# Side-chain changes in a minibinder against Amidohydrolase 2

The binder covers a largely helical surface of Amidohydrolase 2 from Gammaproteobacteria, where a hydrophobic patch is bordered by acidic loop residues, arginines and an outlying tyrosine. All statements about binding here, structures and outcomes alike, come from computational prediction rather than measurement.

Target sequence: MKIIDPHLHLFNLAEGQYGWLQPENPPYWDDKPRICRDFSEQDLVLPSSVTLGGFVHIEAGFDNHNPWREIAWLEKACTTPLRTIGCVDLTLPKSAFDMQIAALTGYKSLVGVRHILDDDAIVLLSNAQVLQNLATLEKESLIFEAQFDANDSSAVDMFLRAMQRFPALNIALNHAGFPPPSGDENWKANGKKLASLPNLYVKASGWEMSDREFPLPTMADRIQSLVDTFGEDRVMLASNFPLTLFRTSYASLWQAYLSFDFPHAVQEKLCYQNACRFYRF

Starting binder sequence: MALEDMDYDELEAEYRATRRELDRVKAEFVAFLDENGLGDAGPEAQEYRARQYGLRDRPREIDRLMHR

Computed backbone of the complex, before any changes:
């Protein structure tokens, strides 16, 4: 089976800043030291029956004031087919934002950007400057990585309102909006609302963020719910490596995904074809 | 009581109370924007934004203390 992993991070601690990995900075996870080390494409170890056909690197705090430095490093360091998502500040004045975009789009791997929303989703998406800069992403055909809690119905409602302004913007919902390991009715209801945006794709990943011991049967159930709600052409499986190490190895995660009871044609879509199309491999 | 003086159970209760209030302010702001327009930058909108930032920062500090 050939796969594309559309959501992972690699670290170069000698060259990058990674403020969020510092123990004095949030997040405050007891197990954070387990990922405070270098990670390269050599760490993406898969079962012998699985071939990594490419991956999408998502901004990881290498140098958020000079986000192009992360992309430059990745393009030199990686031999596996690579696409990158750069860090941006959507609150910048348009001229400064356009300069940031110009610097990033000078790199051949760059296909989109992320400004993490999280608890700031409503404040950011109601900001006139942010809305103006999102229009720039739409105009430039750049992917917007949307990370926020889909259990937050107010944030979902604001997100829908803002994204309806940008029908040609390609949007990837990070981590499926954090499906819970139990009590998923609110998440499912909000997922149905999100699915009304035909330009929204979903990355099913980051299970360790909700529960360091997220159960496999529940994971399979959540993926099936995403397929039912968004359709098999808009769902992608991803790892969130190296954070997946808080729960399981890279190889074990992909082995689990490939063991779930999906028709082979659907499994190829979830693990390869959808990401290949969306991220332009 | 200062957050540094709270025990784990007190911090957990304060975390939940702060999250509930943040959810309430978020819902009020969304309703405000429905009536006044997405992108509103007037003084009332800025007060809603300031309240949310304050309520977001407090759970972050509580989380730090609960895991120290």
């Amino acid at each position: 089976m050939k796969i594309i992993d559309p959501h992972l991070h690699l670290f170069n601690l000698a060259e990058g800043q990674y403020g969020w990995l510092q123990p004095e900075n949030p997040p405050y996870w007891d197990d954070k030291p387990r990922i405070c080390r270098d990670f390269s494409e050599q760490d993406l170890v898969l079962p012998s029956s699985v071939t990594l056909g490419g991956f999408v690197h998502i901004e990881a705090g290498f140098d958020n004031h000079n986000p192009w430095r992360e992309i430059a490093w990745l393009e030199k360091a990686c031999t596996t087919p690579l696409r990158t998502i750069g860090c941006v500040d959507l609150t910048l004045p348009k001229s400064a934002f356009d300069m940031q975009i110009a610097a990033l789009t000078g790199y051949k791997s760059l296909v989109g950007v992320r400004h993490i929303l999280d608890d700031d989703a409503i404040v950011l998406l109601s900001n006139a400057q942010v809305l103006q800069n999102l229009a720039t992403l739409e105009k430039e055909s750049l992917i917007f990585e949307a990370q926020f809690d889909a259990n937050d119905s107010s944030a979902v409602d604001m997100f829908l309102r803002a994204m309806q302004r940008f029908p040609a913007l390609n949007i990837a919902l990070n981590h499926a909006g954090f499906p819970p390991p139990s009590g998923d009715e609110n998440w499912k209801a909000n997922g149905k609302k999100l699915a009304s945006l035909p330009n929204l794709y979903v990355k099913a990943s980051g299970w360790e963020m909700s529960d360091r011991e997220f159960p496999l049967p529940t994971m399979a159930d959540r993926i099936q719910s995403l397929v039912d709600t968004f359709g098999e052409d808009r769902v992608m499986l991803a790892s969130n490596f190296p954070l997946t190490l808080f729960r399981t190895s890279y190889a074990s995660l992909w082995q689990a995904y490939l063991s779930f009871d999906f028709p082979h044609a659907v499994q190829e879509k979830l693990c390869y074809q959808n990401a290949c199309r969306f991220y332009r491999f | 009581m200062a957050l540094e003086d709270m025990d784990y159970d007190e911090l957990e209760a304060e975390y939940r109370a702060t999250r509930r209030e943040l959810d309430r302010v978020k819902a009020e702001f969304v309703a405000f924007l429905d009536e006044n327009g997405l992108g509103d930058a007037g003084p009332e909108a800025q007060e809603y934004r300031a309240r949310q930032y304050g309520l977001r920062d407090r759970p972050r500090e509580i989380d730090r203390l609960m895991h120290r």

The 68-residue binder engages the target through two helices and their connecting loop. Its Phe29, Val30, Leu33 and Leu38 cover the patch around target Ile122 and Met158, while its second helix lies across target Val123. Binder Arg19, Lys26 and Arg56 pair with the target's acidic loops.

Each mutant is made from, and compared with, the best design so far, called the template. All changes are in the binder.

## Glu10 to Gln

Changing Glu10 to Gln is predicted to be neutral. Neither side chain keeps a contact with the target from this site in the first helix, so the charge appears to matter little. The starting design remains the template.

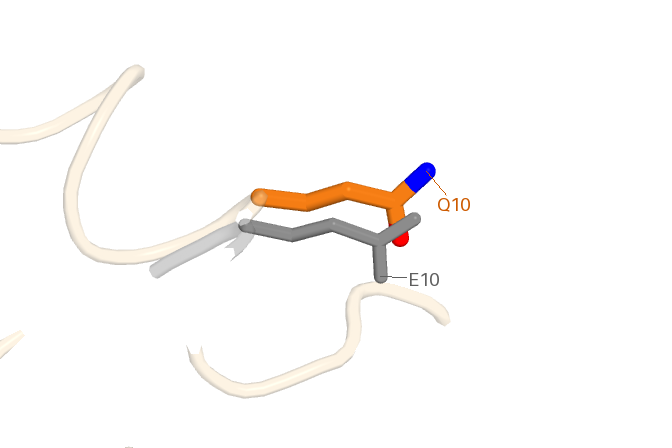
Glu10 to Gln, with the old side chain gray and the new one orange; target residues, blue in other close-ups, are too distant to appear. The close-ups each come from a single predicted structure, whose polar contacts are dashed; a bond that most other predictions lack is treated as absent in the text.

## Ala27 to Val, Leu33 to Met and Leu38 to Ile

Together, these changes are predicted to be deleterious and are not kept. Val27 only grazes target Ser154, as alanine does. Met33 retains target Met158 and adds Ser126, while Ile38 in the loop meets the same residues as leucine. The contacts offer no clear explanation, although altered side-chain shapes may fit the patch less well.

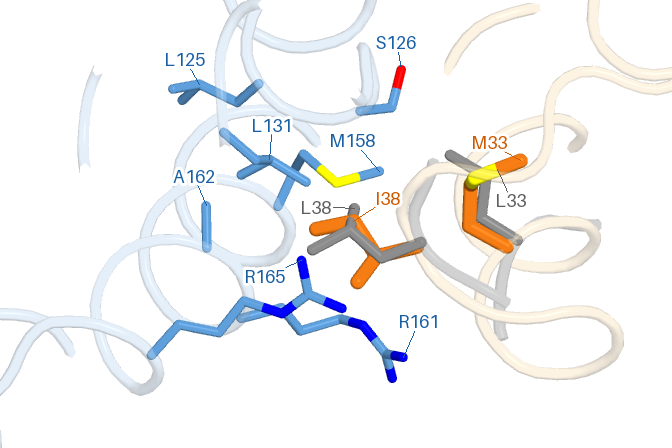
Leu38 to Ile and Leu33 to Met beside target Ser126, Leu131, Met158 and Arg161.

## Met66 to Gln

The predicted effect of Met66 to Gln is neutral. This position, late in the second helix, has no lasting target contact with either a hydrophobic or a polar side chain, and the template stands.

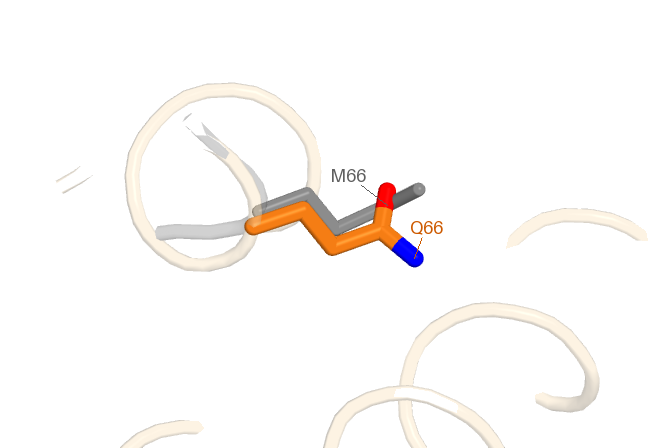
Met66 to Gln, with no target residue near enough to be shown.

## Ala27 to Pro, Tyr53 to Arg and Gly54 to Ala

This mutant is predicted to be deleterious and is set aside. Tyr53 rests against target Val123, which Arg53 scarcely reaches, and position 54 stays off the interface. Binder Val30 loses target Ile122 and Ser154, although binder Lys26 picks up the latter. Proline, lacking a backbone amide hydrogen, may distort the first helix, but its effect cannot be separated from the loss of tyrosine.

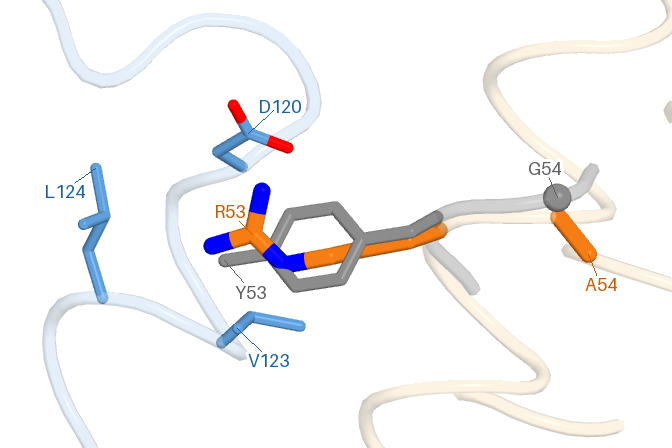
Tyr53 to Arg and Gly54 to Ala with target Asp120, Val123 and Leu124.

## Leu33 to His, Asp34 to Leu and Tyr53 to Asp

The combination is predicted to be strongly deleterious and is discarded. In the template, these positions meet target Met158, Arg161 and Val123, respectively. The mutant cannot be placed reliably on the target, so its contacts are unknown. Putting polar groups against methionine and valine is one plausible cost.

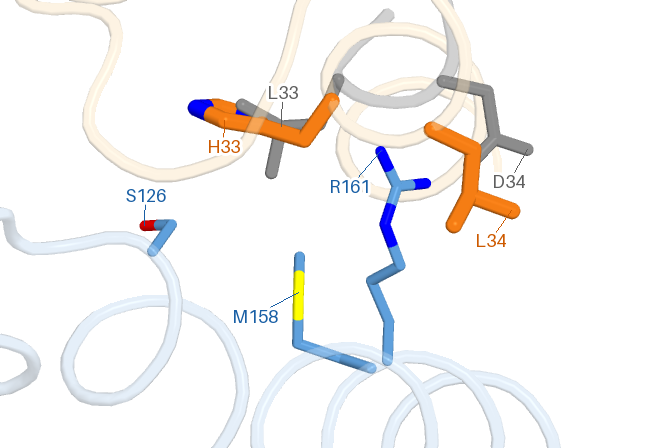
Leu33 to His and Asp34 to Leu with target Ser126, Met158 and Arg161.

## Ala27 to Asn, Asp34 to Met and Arg60 to Tyr

A strongly deleterious effect is predicted for these changes, leaving the template as it is. Asn27 gains a hydrogen bond to target Ser154, and Tyr60 lies against target Pro26. Met34 trades the salt bridge to target Arg161 for packing against that residue and Asp157, while binder Arg56 loses its packing against target Asp119. The new contacts evidently do not offset the costs, which cannot be assigned to any one change.

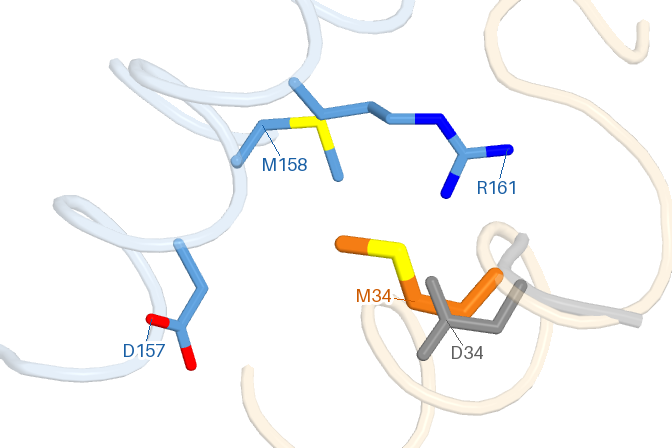
Asp34 to Met beside target Asp157, Met158 and Arg161.

## Arg60 to Gln

Arg60 to Gln is predicted to be beneficial, and the mutant becomes the template. From the second helix, arginine just brushes target Tyr28, and glutamine touches target Pro26 and Tyr28 about as lightly. Such marginal contacts do not explain the gain.

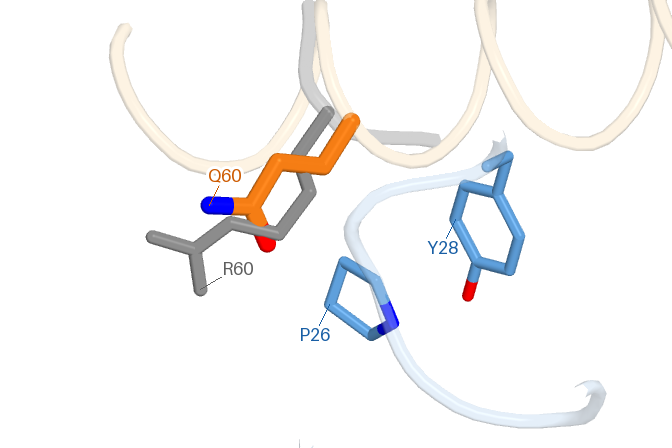
Arg60 to Gln near target Pro26 and Tyr28.

## Arg19 to Leu

On its own, Arg19 to Leu is predicted to be strongly deleterious, so arginine stays. Arg19 reaches from the first helix to form a salt bridge with target Asp119, whereas leucine finds no stable partner. Binder Lys26 also loses its bridge to that aspartate. The result suggests that this acidic edge needs a long, positively charged side chain opposite it.

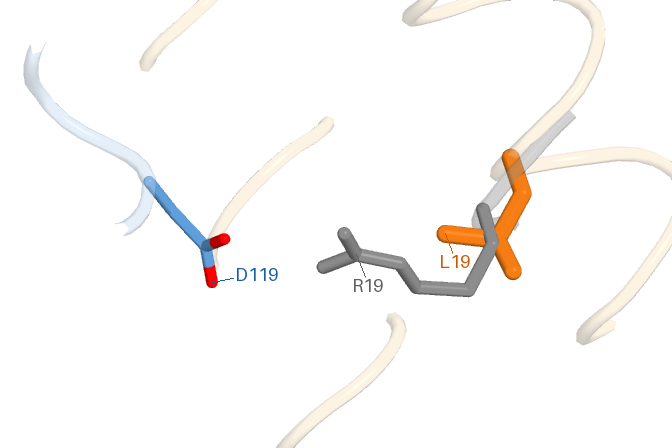
Arg19 to Leu with target Asp119.

## Gln52 to His

Changing Gln52 to His is predicted to be beneficial. Both residues lie against target Val123, but histidine also forms a hydrogen bond to target Asp120. Its ring offers a flat face and polar nitrogens, which probably suits this boundary between hydrophobic and acidic surface.

Elsewhere, binder Phe29 gains target Val123, and binder Asp23 no longer sits near the like-charged target Asp152, although the bridge from binder Lys26 to target Asp119 is among the contacts lost. His52 joins Gln60 in the template.

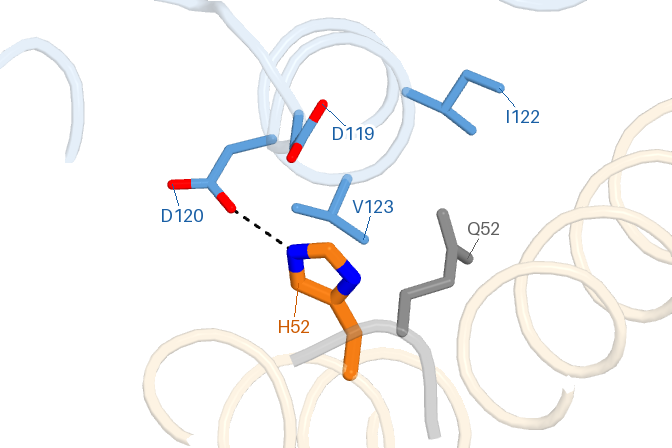
Gln52 to His among target Asp119, Asp120, Ile122 and Val123.

## Leu33 to Phe

The single change Leu33 to Phe is predicted to be strongly deleterious and is not retained. Like leucine, phenylalanine contacts target Ser126 and Met158, and its backbone still hydrogen-bonds to target Arg161. The unchanged partners do not account for the drop; the larger, rigid ring may simply fit poorly among them.

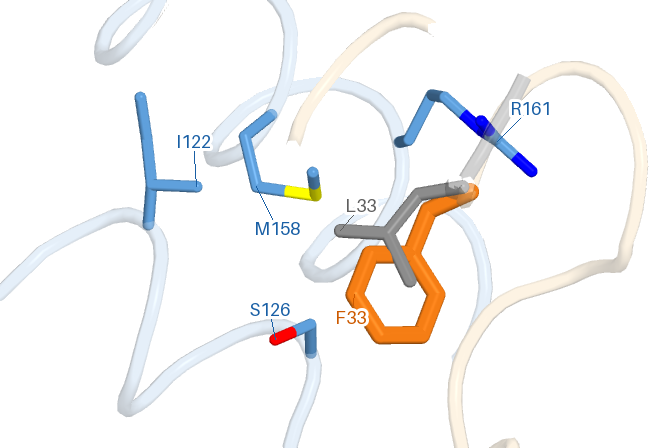
Leu33 to Phe with target Ile122, Ser126, Met158 and Arg161.

## Asp7 to Ser, Pro59 to Leu and Gln60 to Arg

These changes are jointly predicted to be beneficial, and all enter the template. Positions 7 and 59 have no persistent target contact before or after. Position 60 returns to arginine, giving up packing against target Pro26 for a glancing contact with Tyr28. Binder Lys26 regains its bridge to target Asp119 and binder Val30 meets target Ser154, though binder Asp23 again approaches target Asp152.

Removing a proline may regularize the second helix. That would fit with glutamine having been preferred at position 60 when changed alone, but no mutant isolates Leu59.

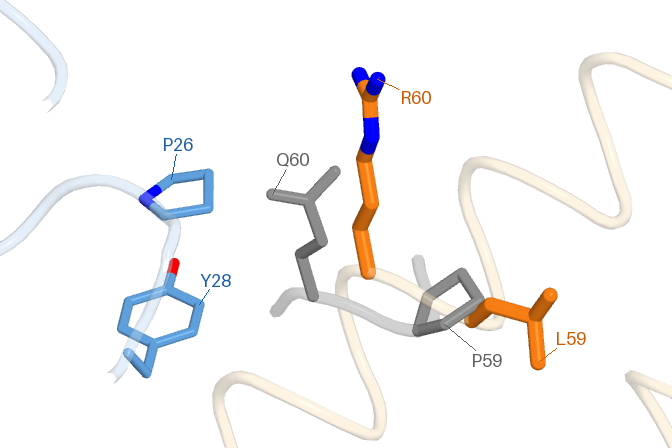
Gln60 to Arg and Pro59 to Leu near target Pro26 and Tyr28.

## Gly37 to Tyr

Gly37 to Tyr is predicted to be neutral and is not adopted. Either residue only skims target Arg161 from the binder's loop, so the ring adds little to the interface. Binder Leu33 loses contact with target Ser126 without evident net cost.

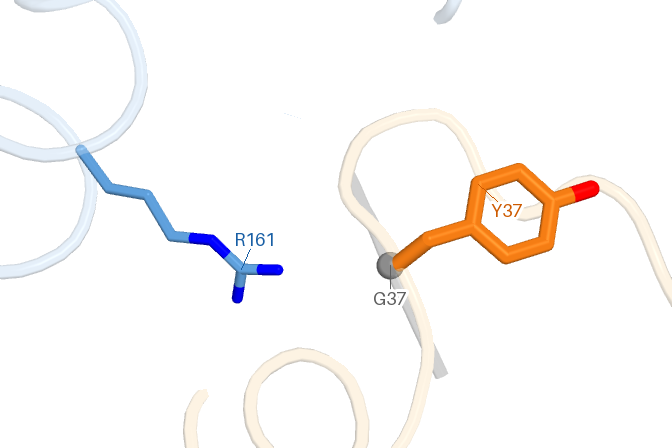
Gly37 to Tyr beside target Arg161.

## Asp63 to His

For Asp63 to His, the prediction is neutral, and the template keeps aspartate. Both side chains lean on target Tyr28. Binder His67 gains a hydrogen bond to target Asp30, perhaps too exposed to water to contribute much.

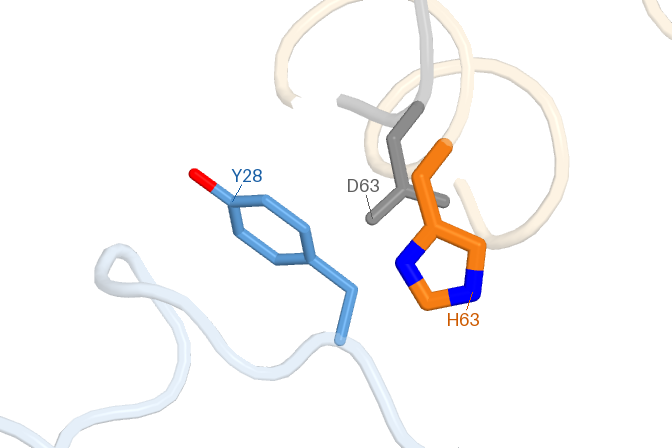
Asp63 to His with target Tyr28.

## Lys26 to Tyr, Leu33 to Tyr and Gly37 to Ala

This set is predicted to be strongly deleterious and is dropped. No dependable binding arrangement emerges for the mutant. It lacks the charge with which Lys26 bridges target Asp119 and Asp152, and it carries an aromatic ring at position 33, where phenylalanine alone is predicted to be costly. Either could contribute, as could the loss of a flexible loop glycine.

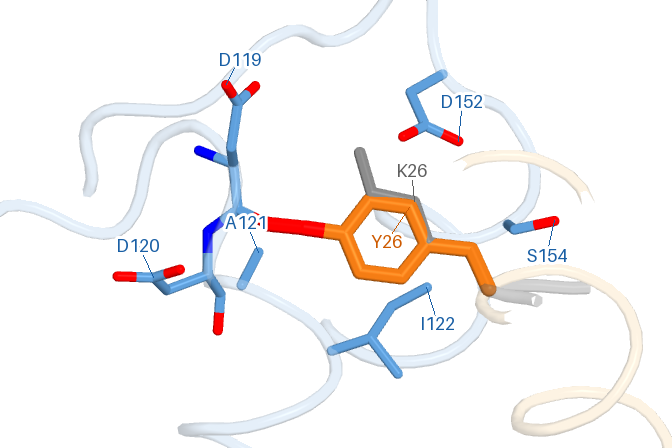
Lys26 to Tyr with target Asp119, Ile122, Asp152 and neighboring residues.

## Leu33 to Ala, Asp34 to Lys and Arg49 to Leu

Made together, these changes are predicted to be strongly deleterious, and none is carried forward. Ala33 keeps target Met158 but loses Ser126 and the backbone hydrogen bond to Arg161. Lys34 places a positive side chain against target Arg161 where there was a salt bridge. Leu49 exchanges hydrogen bonds to target Ser126 for contact with Val123. Each is a plausible cost, but their shares are unresolved.

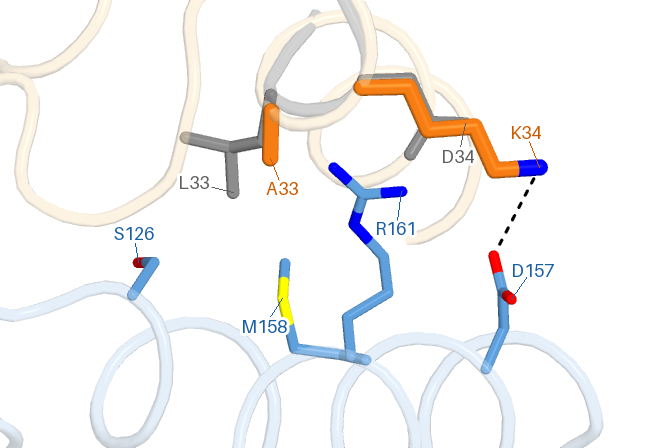
Leu33 to Ala and Asp34 to Lys with target Ser126, Asp157, Met158 and Arg161.

## Asp34 to Gln

Asp34 to Gln is predicted to be neutral, and the template is unchanged. The salt bridge to target Arg161 gives way to a faint contact, so the bridge appears dispensable. Its loss alone is therefore unlikely to explain the mutants carrying leucine, methionine or lysine here.

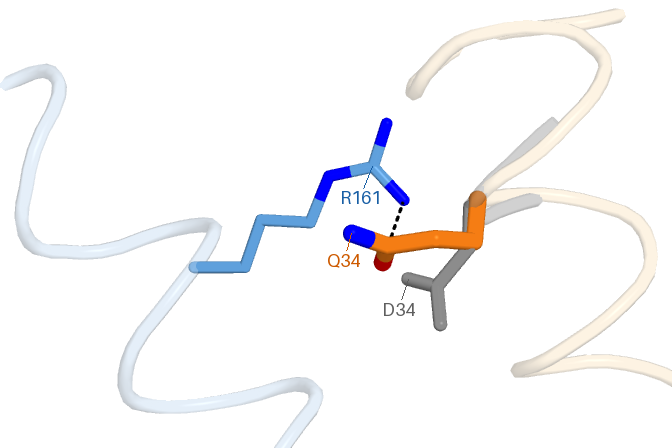
Asp34 to Gln beside target Arg161.

## The final design and what the target favors

The best design is the template formed by Asp7 to Ser, Pro59 to Leu and Gln60 to Arg. With position 60 restored, it differs from the start only at Ser7, His52 and Leu59. It is predicted to be a large improvement on the starting design, and its interface is modelled with confidence.

Final binder sequence: MALEDMSYDELEAEYRATRRELDRVKAEFVAFLDENGLGDAGPEAQEYRARHYGLRDRLREIDRLMHR

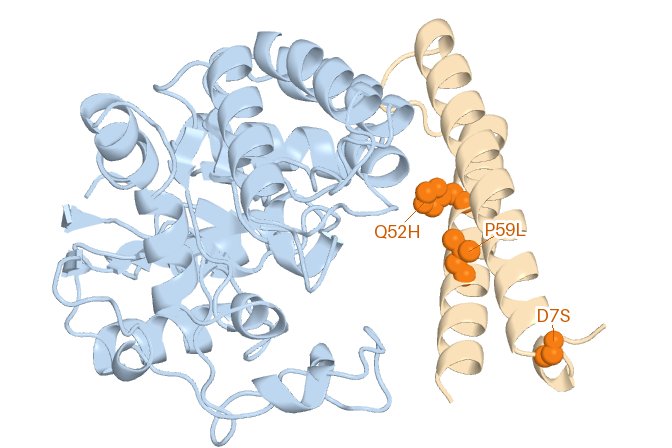
The final complex, with the target pale blue, the binder pale orange and side chains that differ from the start as orange spheres.

The predictions favor a closely fitted hydrophobic center, with binder Phe29, Val30, Leu33, Leu38 and Tyr53 covering target Ile122, Val123, Leu131 and Met158. The evidence is clearest for leucine at position 33. Leu38 and Tyr53 are changed only alongside other residues, and the roles of Phe29 and Val30 rest on modelled contacts alone.

Along the acidic edge, the predictions favor positive charges and hydrogen-bond donors. Single changes support binder Arg19 opposite target Asp119, and binder His52 between target Asp120 and Val123. The final model also retains salt bridges from binder Lys26 and Arg56, and hydrogen bonds from binder Arg49 and the Gly39 backbone to target Ser126, though none is tested separately. Binder position 34 accepts aspartate or glutamine, and positions 10, 37, 63 and 66 tolerate the single changes tried.

The predictions argue most directly against replacing the charge at binder position 19 with a hydrophobic group and against an aromatic ring at position 33. More tentatively, they disfavor proline within the binder's helices and a charged residue in place of its Tyr53.